The target is a small proteinase inhibitor from a bdelloid rotifer, and the sequence used may be just one domain of it. The binder is an antibody Fv.

Target sequence: MPTSTTKTCWPELVGKTGDEAVQLIKEESGLSKVHVCGPGSRTTRDIDDERVRVYVDENNQVTTEPSVG

Starting design: VH: EVQLVESGGDLVKPGGSLKLSCAASGFTFSDYIMSWVRQTPDKRLEWVATIYPIDGSTYYPDTVKGRFTISRDNAKNTLYLQMSSLKSEDTAMYYCTRGMGRGRGAVNIFAYWGQGTSVTVSS VL: NIMMTQSPSSLAVSAGEKVTMNCKSSQSLYNSKKEVNDLAWYQQKPGQSPKLLIYWASDRKSGVPDRFTGSGSGTDFTLTISSVQTEDLAVYYCHQSLYDDSQTFGGGTKLEIK

The predicted pose of the binder on its target:
């Protein structure tokens, strides 16, 4: 569970490759449930405070700021 | 840049005591798991002690429990290992390591290592 | 305690060849809460400190060349170097950290380059 001092979003990663973003998030946060979600991915609408979904376009570039959820 | 610099290694007699230090820089020291890992002369690696951020909980293998104490001074960015009742099998290069992840997300993965400080226990 | 067994203990290959080395644990290293295996690989070049290569069995640390690949799950893990370079001369160690009070390394695999 993140605290008020814990980073929960990564706006600086928009435009990086999906793989690079996943790597940086894992190493910085220690969260392991960090996944690339490609164009047209189906996602559940649940919330998981230990998960980060990294949405990428068809060029494997991050489109939305990754965030915990 | 993450830097970890160990010091305090020495030649000591069996039964003696020694305190190792690790000066840390380049990161927010108080947010990370810190550990000591040693390498014996036969090149085996052995985990020695870990201290968690936040609650400061500590963990040790049975081989050193009761004889070694890990501690940290967050104001000085320094990790310590107090060793007592030293035995010949404690002879090793002692490395300071920093974990991966910050705060409550910190995990036991030795992401950064210092250059080590040498401890020899012999008569 | 979780025992870690590495094989082979040493090997020698020519630059450009593919190398595979193995690590076996006496218990499953799967962490169901984190949904990963708590297995890491470290490289130690002559005269240097160990360096993290792979964590959670298959995640490369930033800066590690993509010729290094970790794979496996449960009790059986593999480190593969797809095209060995001369600077890859090192001892490689696997390490498990499943429980807070029990962390163990394998005995190492020494890689030599002919």
């Amino acid at each position: 569970m993140p605290t008020s001092t814990t980073k929960t979003c990564w706006p600086e990663l928009v435009g990086k490759t999906g793989d690079e973003a996943v790597q940086l998030i894992k190493e910085e946060s220690g969260l392991s449930k960090v996944h690339v979600c490609g164009p047209g991915s189906r996602t559940t609408r649940d919330i998981d405070d230990e998960r980060v979904r990294v949405y990428v376009d068809e060029n494997n570039q991050v489109t939305t700021e990754p965030s915990v959820g | 840049e993450v830097q970890l610099v160990e010091s305090g290694g020495d030649l000591v007699k069996p039964g003696g005591s020694l305190k190792l230090s690790c000066a840390a820089s380049g990161f927010t020291f108080s947010d990370y798991i810190m550990s000591w890992v040693r390498q014996t002369p036969d090149k085996r690696l052995e985990w020695v002690a870990t201290i968690y951020p936040i609650d400061g909980s500590t963990y040790y293998p049975d081989t050193v429990k009761g004889r070694f104490t890990i501690s940290r001074d967050n104001a000085k960015n320094t990790l310590y290992l107090q060793m007592s009742s030293l035995k010949s099998e404690d002879t090793a290069m002692y490395y300071c390591t920093r974990g991966m992840g910050r705060g409550r997300g910190a995990v036991n993965i030795f992401a950064y290592w210092g250059q080590g400080t040498s401890v020899t226990v012999s008569s | 305690n979780i025992m870690m067994t590495q094989s082979p203990s040493s090997l020698a290959v020519s630059a450009g060849e593919k190398v595979t080395m193995n690590c076996k644990s006496s218990q499953s290293l799967y962490n169901s809460k984190k949904e990963v295996n708590d297995l890491a690989w470290y490289q130690q070049k002559p005269g240097q400190s160990p360096k993290l290569l792979i964590y959670w069995a298959s995640d490369r640390k930033s800066g590690v060349p993509d010729r290094f690949t970790g794979s496996g799950s449960g009790t059986d893990f593999t480190l593969t170097i797809s095209s060995v370079q001369t600077e890859d001369l090192a001892v490689y160690y696997c390490h498990q950290s499943l429980y807070d009070d029990s962390q163990t390394f394998g005995g190492g695999t020494k890689l030599e380059i002919k």

The site is a helical stretch bearing Q23, K26, E27, E28 and S29, together with the following loop, G30 to K33, and neighbouring loops. In the starting design, heavy CDR-H3 meets the glutamates, light CDR-L2 lies along the helix, and light CDR-L1 meets the loop. Antibody residues are always marked heavy or light and numbered sequentially along each chain; unmarked residues are the target's.

Nothing here is measured in a lab: the structures are predictions, and every effect is judged from the computed interface. Each mutant is made from, and compared with, the best design so far, which I call the working design.

## Mutant 1: light W56K

Light W56, in CDR-L2, rests against K26, L31 and S32, spanning helix and loop. With light W56K in place, predicted binding falls sharply, and the model no longer settles on a docking arrangement. Lysine probably cannot replace the broad face of the indole, and it brings a positive charge close to K26.

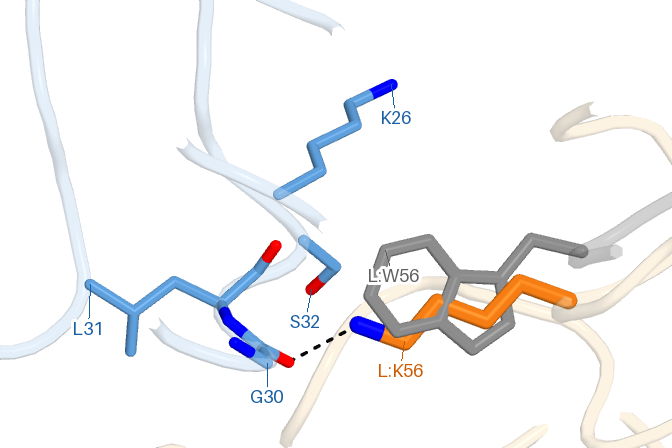
Light W56K beside target K26, G30, L31 and S32, with the old side chain gray, the new one orange and target residues blue. These views use one predicted model apiece and draw its polar contacts as dashes; a bond that most other predictions lack is treated as absent in the text.

## Mutant 2: heavy I109V

Heavy I109 sits in CDR-H3 and has no consistent contact with the target. Introducing heavy I109V is predicted to leave binding intact. The valine also stays clear, so trimming a methyl group here apparently costs little. Elsewhere, heavy V107 touches G30 and light K34 hydrogen-bonds to the G30 backbone, without evident benefit. The working design keeps its isoleucine.

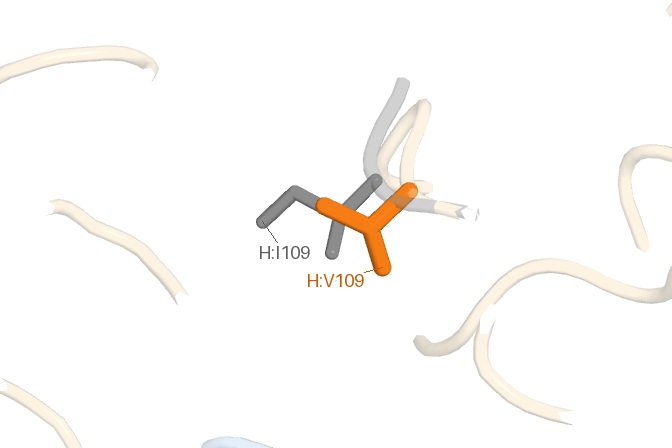
Heavy I109V, with no target residue near enough to be drawn.

## Mutant 3: light S62A

Light S62, in CDR-L2, lies against Q23 and hydrogen-bonds to E27 through both backbone and side chain. In sum, light S62A is a neutral change in the prediction and is not adopted. Alanine loses the hydroxyl bond but keeps the backbone bond and the Q23 contact, while light W56 picks up G30. The hydroxyl therefore looks dispensable.

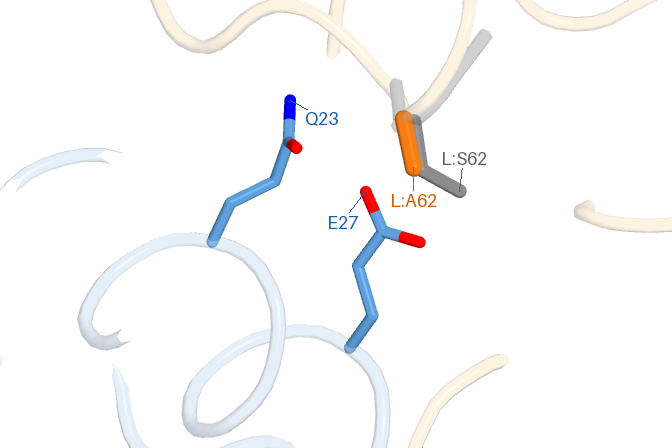
Light S62A with target Q23 and E27.

## Mutant 4: light V36T and light S62P

Light V36, in CDR-L1, touches S32, and light S62 has its contacts with Q23 and E27. Predicted binding strength for this pair is lower than for the working design, with no reliable placement on the target. Proline lacks the amide hydrogen that light S62 presumably offers E27, which makes it a suspect. But threonine also puts a hydroxyl into a nonpolar side chain, and the effects cannot be separated.

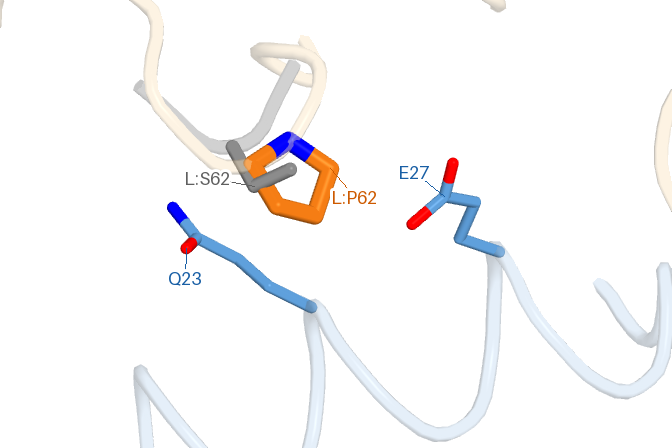
Light S62P with target Q23 and E27.

## Mutant 5: light K34D

Light K34, in CDR-L1, hydrogen-bonds to S32 through its backbone. With light K34D in place, computed binding drops steeply and the docking becomes uncertain. Aspartate could make the same backbone bond, so that contact does not explain the loss. Perhaps the negative charge is unwelcome near the G30 carbonyl, which the lysine reaches in mutant 2, or perhaps the antibody loop changes shape.

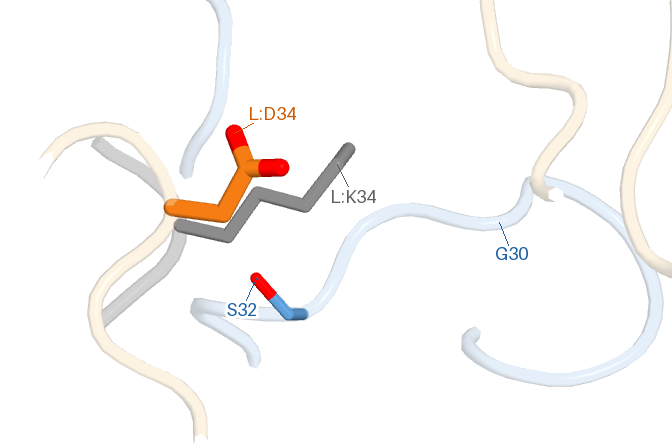
Light K34D, laid onto the earlier design's pose, with target G30 and S32.

## Mutant 6: light K61N

Light K61, in CDR-L2, forms a salt bridge with E27. Introducing light K61N is expected to lower binding, and the model cannot place the antibody with confidence. Asparagine is shorter and uncharged, so the simplest reading is that E27 loses a useful positive partner.

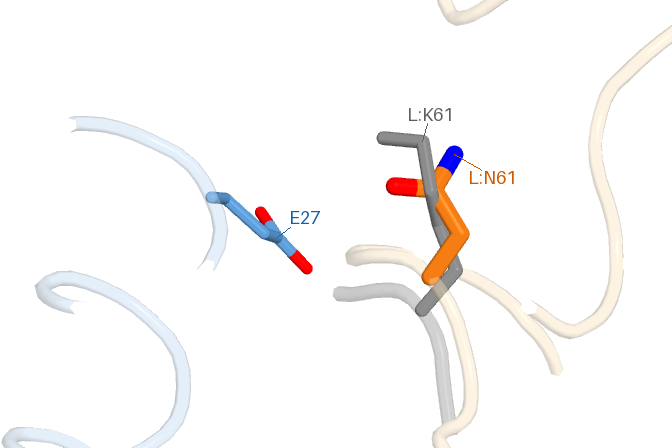
Light K61N with target E27.

## Mutant 7: heavy G105L and light S62P

Heavy G105, in CDR-H3, only grazes S29 and G30, while light S62 engages Q23 and E27. Together the substitutions amount to a predicted setback, leaving no well-defined complex. Both mutants carrying light P62 have now lost ground, which adds to the suspicion about proline. It is never tried alone, though, and the leucine's own effect is unknown.

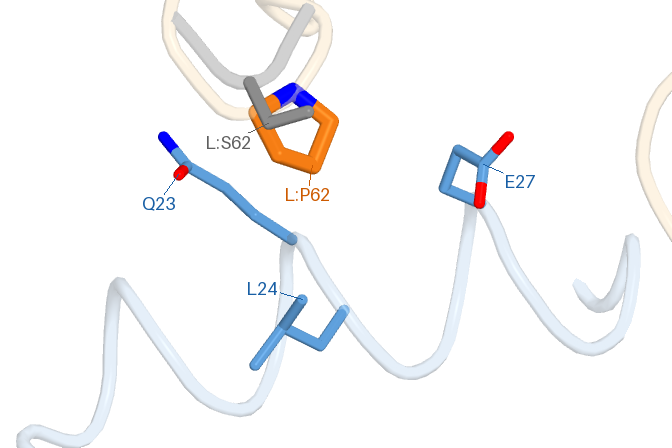
Light S62P with target Q23, L24 and E27.

## Mutant 8: heavy M100W and light E35F

Heavy M100, in CDR-H3, lies against E27, and light E35, in CDR-L1, against K33. Modelled binding for this mutant seems far weaker than for the working design, and its orientation on the target is unresolved. A rigid tryptophan may not fit where flexible methionine does, and phenylalanine removes a negative charge beside K33. Either could be responsible, or both.

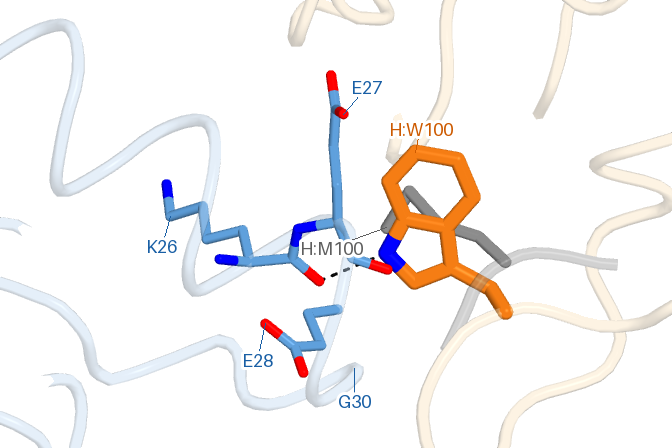
Heavy M100W with target K26, E27, E28 and G30.

## Mutant 9: heavy R102S and light D59L

Heavy R102, in CDR-H3, makes a backbone-to-backbone hydrogen bond with E28. Light D59, in CDR-L2, sits against K26 and forms a salt bridge with it. With both substitutions in place, predicted binding falls, and no dependable pose emerges. Leucine cannot pair with the K26 charge, and serine removes a positive charge near the target's glutamates. Both are plausible costs, and this mutant does not distinguish them.

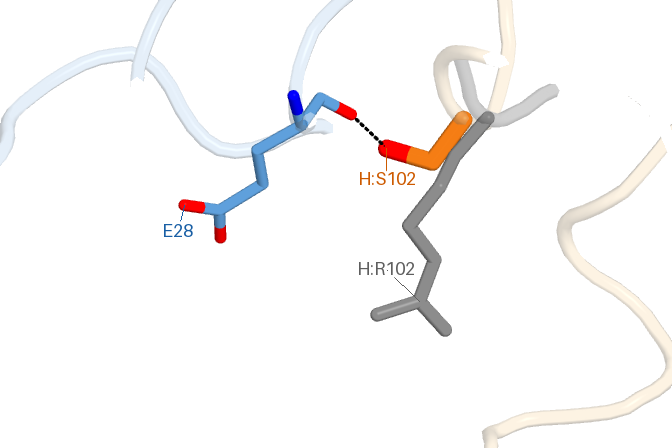
Heavy R102S with target E28.

## Mutant 10: light Y55L

Light Y55 is a framework residue just before CDR-L2, leaning on K26 and E27. Introducing light Y55L lowers predicted binding and leaves the docking in doubt. The flat ring probably covers the aliphatic stems of those side chains in a way that the shorter, branched leucine cannot.

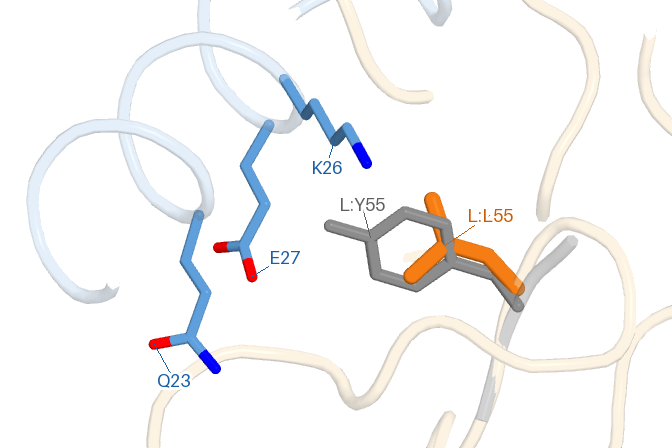
Light Y55L with target Q23, K26 and E27.

## Mutant 11: heavy R102K and light S62Q

Heavy R102 bonds to the E28 backbone, and light S62 contacts Q23 and E27. The computed verdict on this pair is a neutral change, so the working design stays as it is. Heavy K102 keeps the backbone bond and the positive charge. Light Q62 behaves like the alanine, retaining the Q23 contact and the backbone bond to E27, and light W56 again reaches G30. Light position 62 seems to accept small or large side chains provided its main chain can still donate that bond.

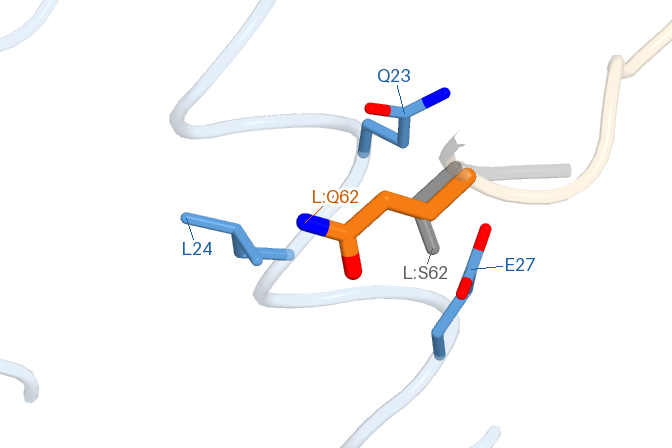
Light S62Q with target Q23, L24 and E27.

## Mutant 12: heavy G105R

Heavy G105 has no side chain and only brushes S29 and G30. Predicted binding strength for the heavy G105R variant is higher than for the working design, which it now replaces. The arginine lies along S29 and L31 and hydrogen-bonds to the backbone of K7, in the target's N-terminal loop. The backbone bond from heavy R102 also shifts from E28 to S29.

The gain likely comes from filling unused space with a long stem that ends in a hydrogen-bond donor. Leucine has no such tip, although the accompanying proline in mutant 7 prevents a fair comparison.

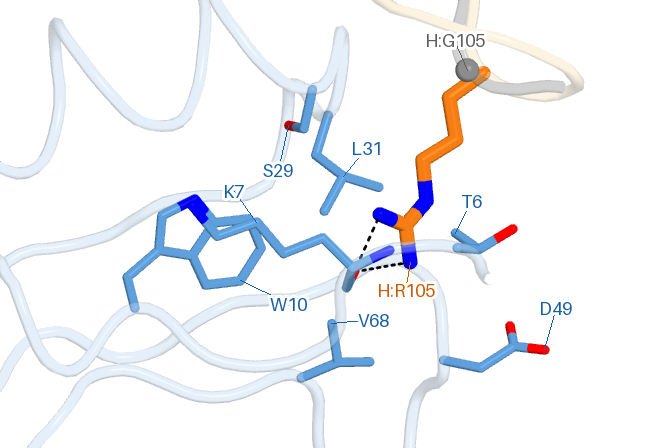
Heavy G105R with target T6, K7, W10, S29, L31, D49 and V68.

## Mutant 13: light R60D

Light R60, in CDR-L2, hydrogen-bonds to Q23 through its backbone. With light R60D in place, predicted binding stays level. Aspartate makes the same bond, and the tolerance of a full charge reversal suggests that the side chain contributes little. The substitution is not carried forward.

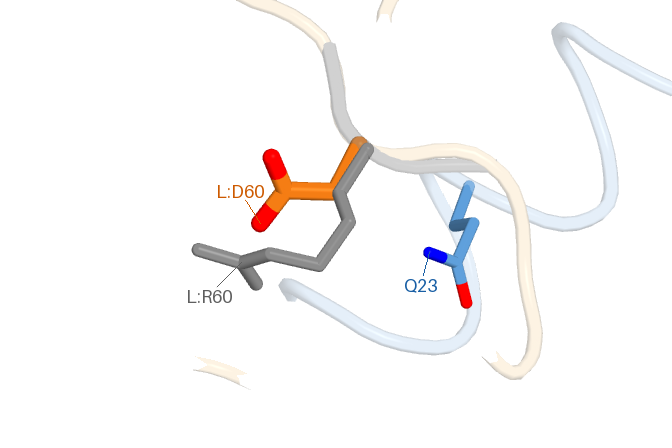
Light R60D with target Q23.

## Mutant 14: heavy R102Y and light Y55Q

In the working design, heavy R102 bonds to the S29 backbone and light Y55 rests on K26 and E27. Introducing the pair is predicted to lower binding. Heavy Y102 touches T5 and hydrogen-bonds to the K7 backbone, and heavy V107 meets G30. However, the S29 bond is gone, heavy G101 loses its backbone bond to E27, and light Q55 scarcely reaches K26 and E27.

The new contacts apparently do not make up for a looser hold on the helix. The result agrees with light Y55L in suggesting that the ring matters there, though heavy R102Y may share the blame.

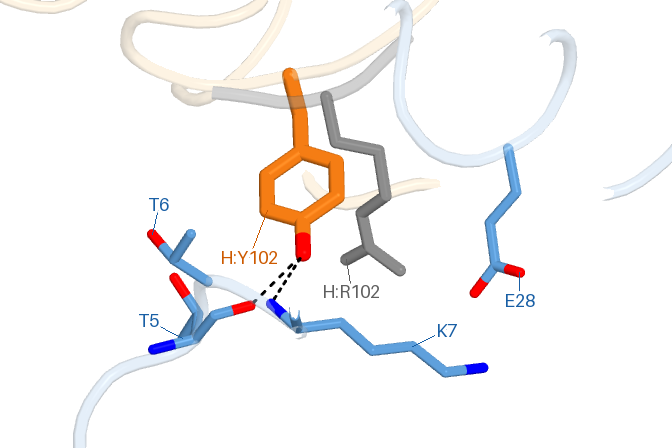
Heavy R102Y with target T5, T6, K7 and E28.

## Mutant 15: heavy V107Q and light Y99S

Heavy V107, in CDR-H3, makes only glancing contact with G30, and light Y99, in CDR-L3, has no lasting contact with the target. In sum, the pair gives a large predicted improvement, and both substitutions enter the working design. Heavy Q107 lies against G30 and hydrogen-bonds to its backbone, while heavy R105 gives up its contact with S29. Light S99 remains away from the target.

Glycine leaves its backbone exposed, and a glutamine amide suits that polar surface as valine cannot. That is an attractive explanation, but light Y99S could act indirectly, perhaps by giving the neighbouring loops room, so neither substitution can take the credit alone.

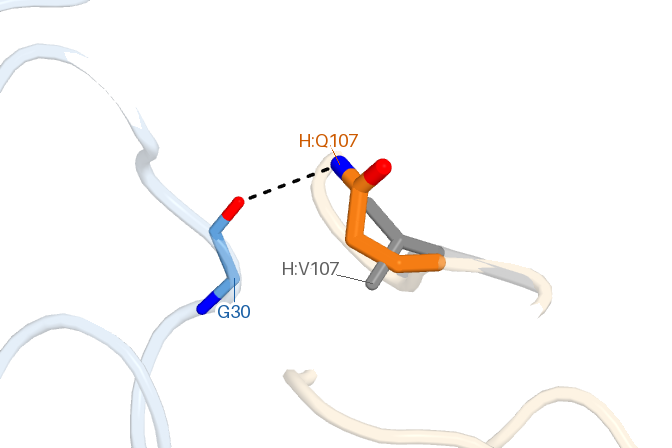
Heavy V107Q with target G30.

## Mutant 16: heavy Q107Y

Heavy Q107 sits against G30 and bonds to its backbone. Predicted binding for the heavy Q107Y variant seems lower than for the working design. Tyrosine makes no sustained target contact, heavy R102 loses its bond to S29, and light V36 leaves S32. Heavy R105 now touches T6 and S29, and light K34 bonds to the G30 backbone, but these evidently do not compensate.

Because light S99 is retained, the loss belongs to heavy position 107. A slim, flexible amide probably suits G30 better than a bulky ring, although this does not tell us how much light Y99S contributes.

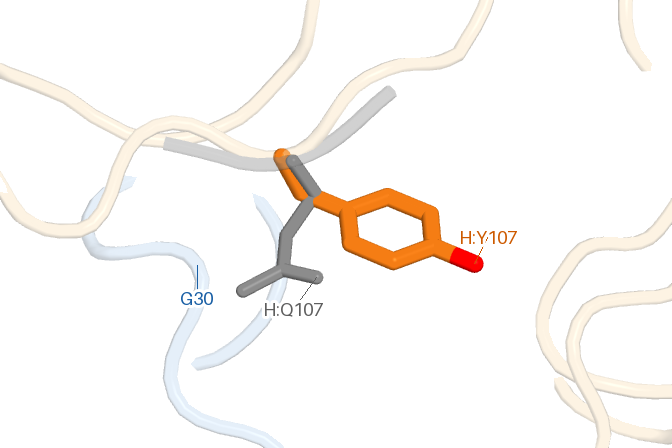
Heavy Q107Y with target G30.

## The final design

The best design overall is mutant 15, which carries heavy G105R, heavy V107Q and light Y99S. It has a confidently modelled interface and is predicted to bind far better than the start.

Final design: VH: EVQLVESGGDLVKPGGSLKLSCAASGFTFSDYIMSWVRQTPDKRLEWVATIYPIDGSTYYPDTVKGRFTISRDNAKNTLYLQMSSLKSEDTAMYYCTRGMGRGRRAQNIFAYWGQGTSVTVSS VL: NIMMTQSPSSLAVSAGEKVTMNCKSSQSLYNSKKEVNDLAWYQQKPGQSPKLLIYWASDRKSGVPDRFTGSGSGTDFTLTISSVQTEDLAVYYCHQSLSDDSQTFGGGTKLEIK

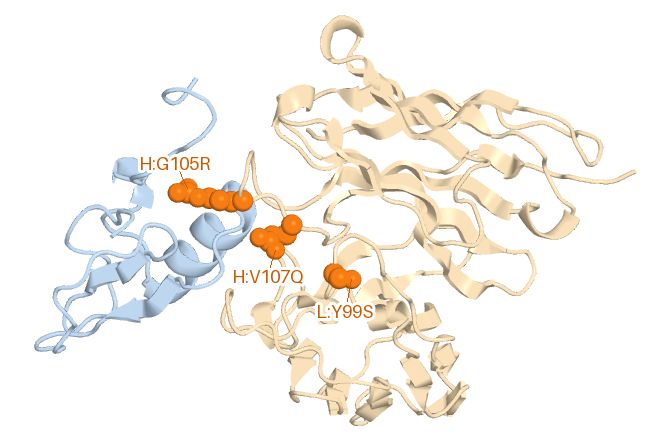
The whole final complex, with the target pale blue, the binder pale orange and the side chains that differ from the start as orange spheres.

## What this target wants

The predictions favor aromatic cover for the helix and the loop after it, with light Y55 over K26 and E27 and light W56 across K26, L31 and S32. They also favor lysine at light 34 and light 61, although the latter's salt bridge to E27 is not among the final design's contacts. Light D59 is a natural partner for K26, but is changed only as part of a pair.

Much of the remaining hold comes through backbone hydrogen bonds, from heavy G101 and light S62 to E27, heavy R102 to S29, light R60 to Q23 and light K34 to S32. Light 60 and 62 allow some freedom of side chain, and heavy 102 accepts lysine. The predicted gains come with long, polar CDR-H3 side chains that reach the target's backbone: arginine at heavy 105 for K7, and glutamine at heavy 107 for G30, the latter alongside serine at light 99.

The predictions argue against losing either light-chain aromatic, an acid at light 34, removing the charge at light 61, and tyrosine at heavy 107. On the weaker evidence of paired substitutions, they also discourage proline at light 62, bulky rings at heavy 100 and light 35, and giving up the charges at heavy 102 and light 59.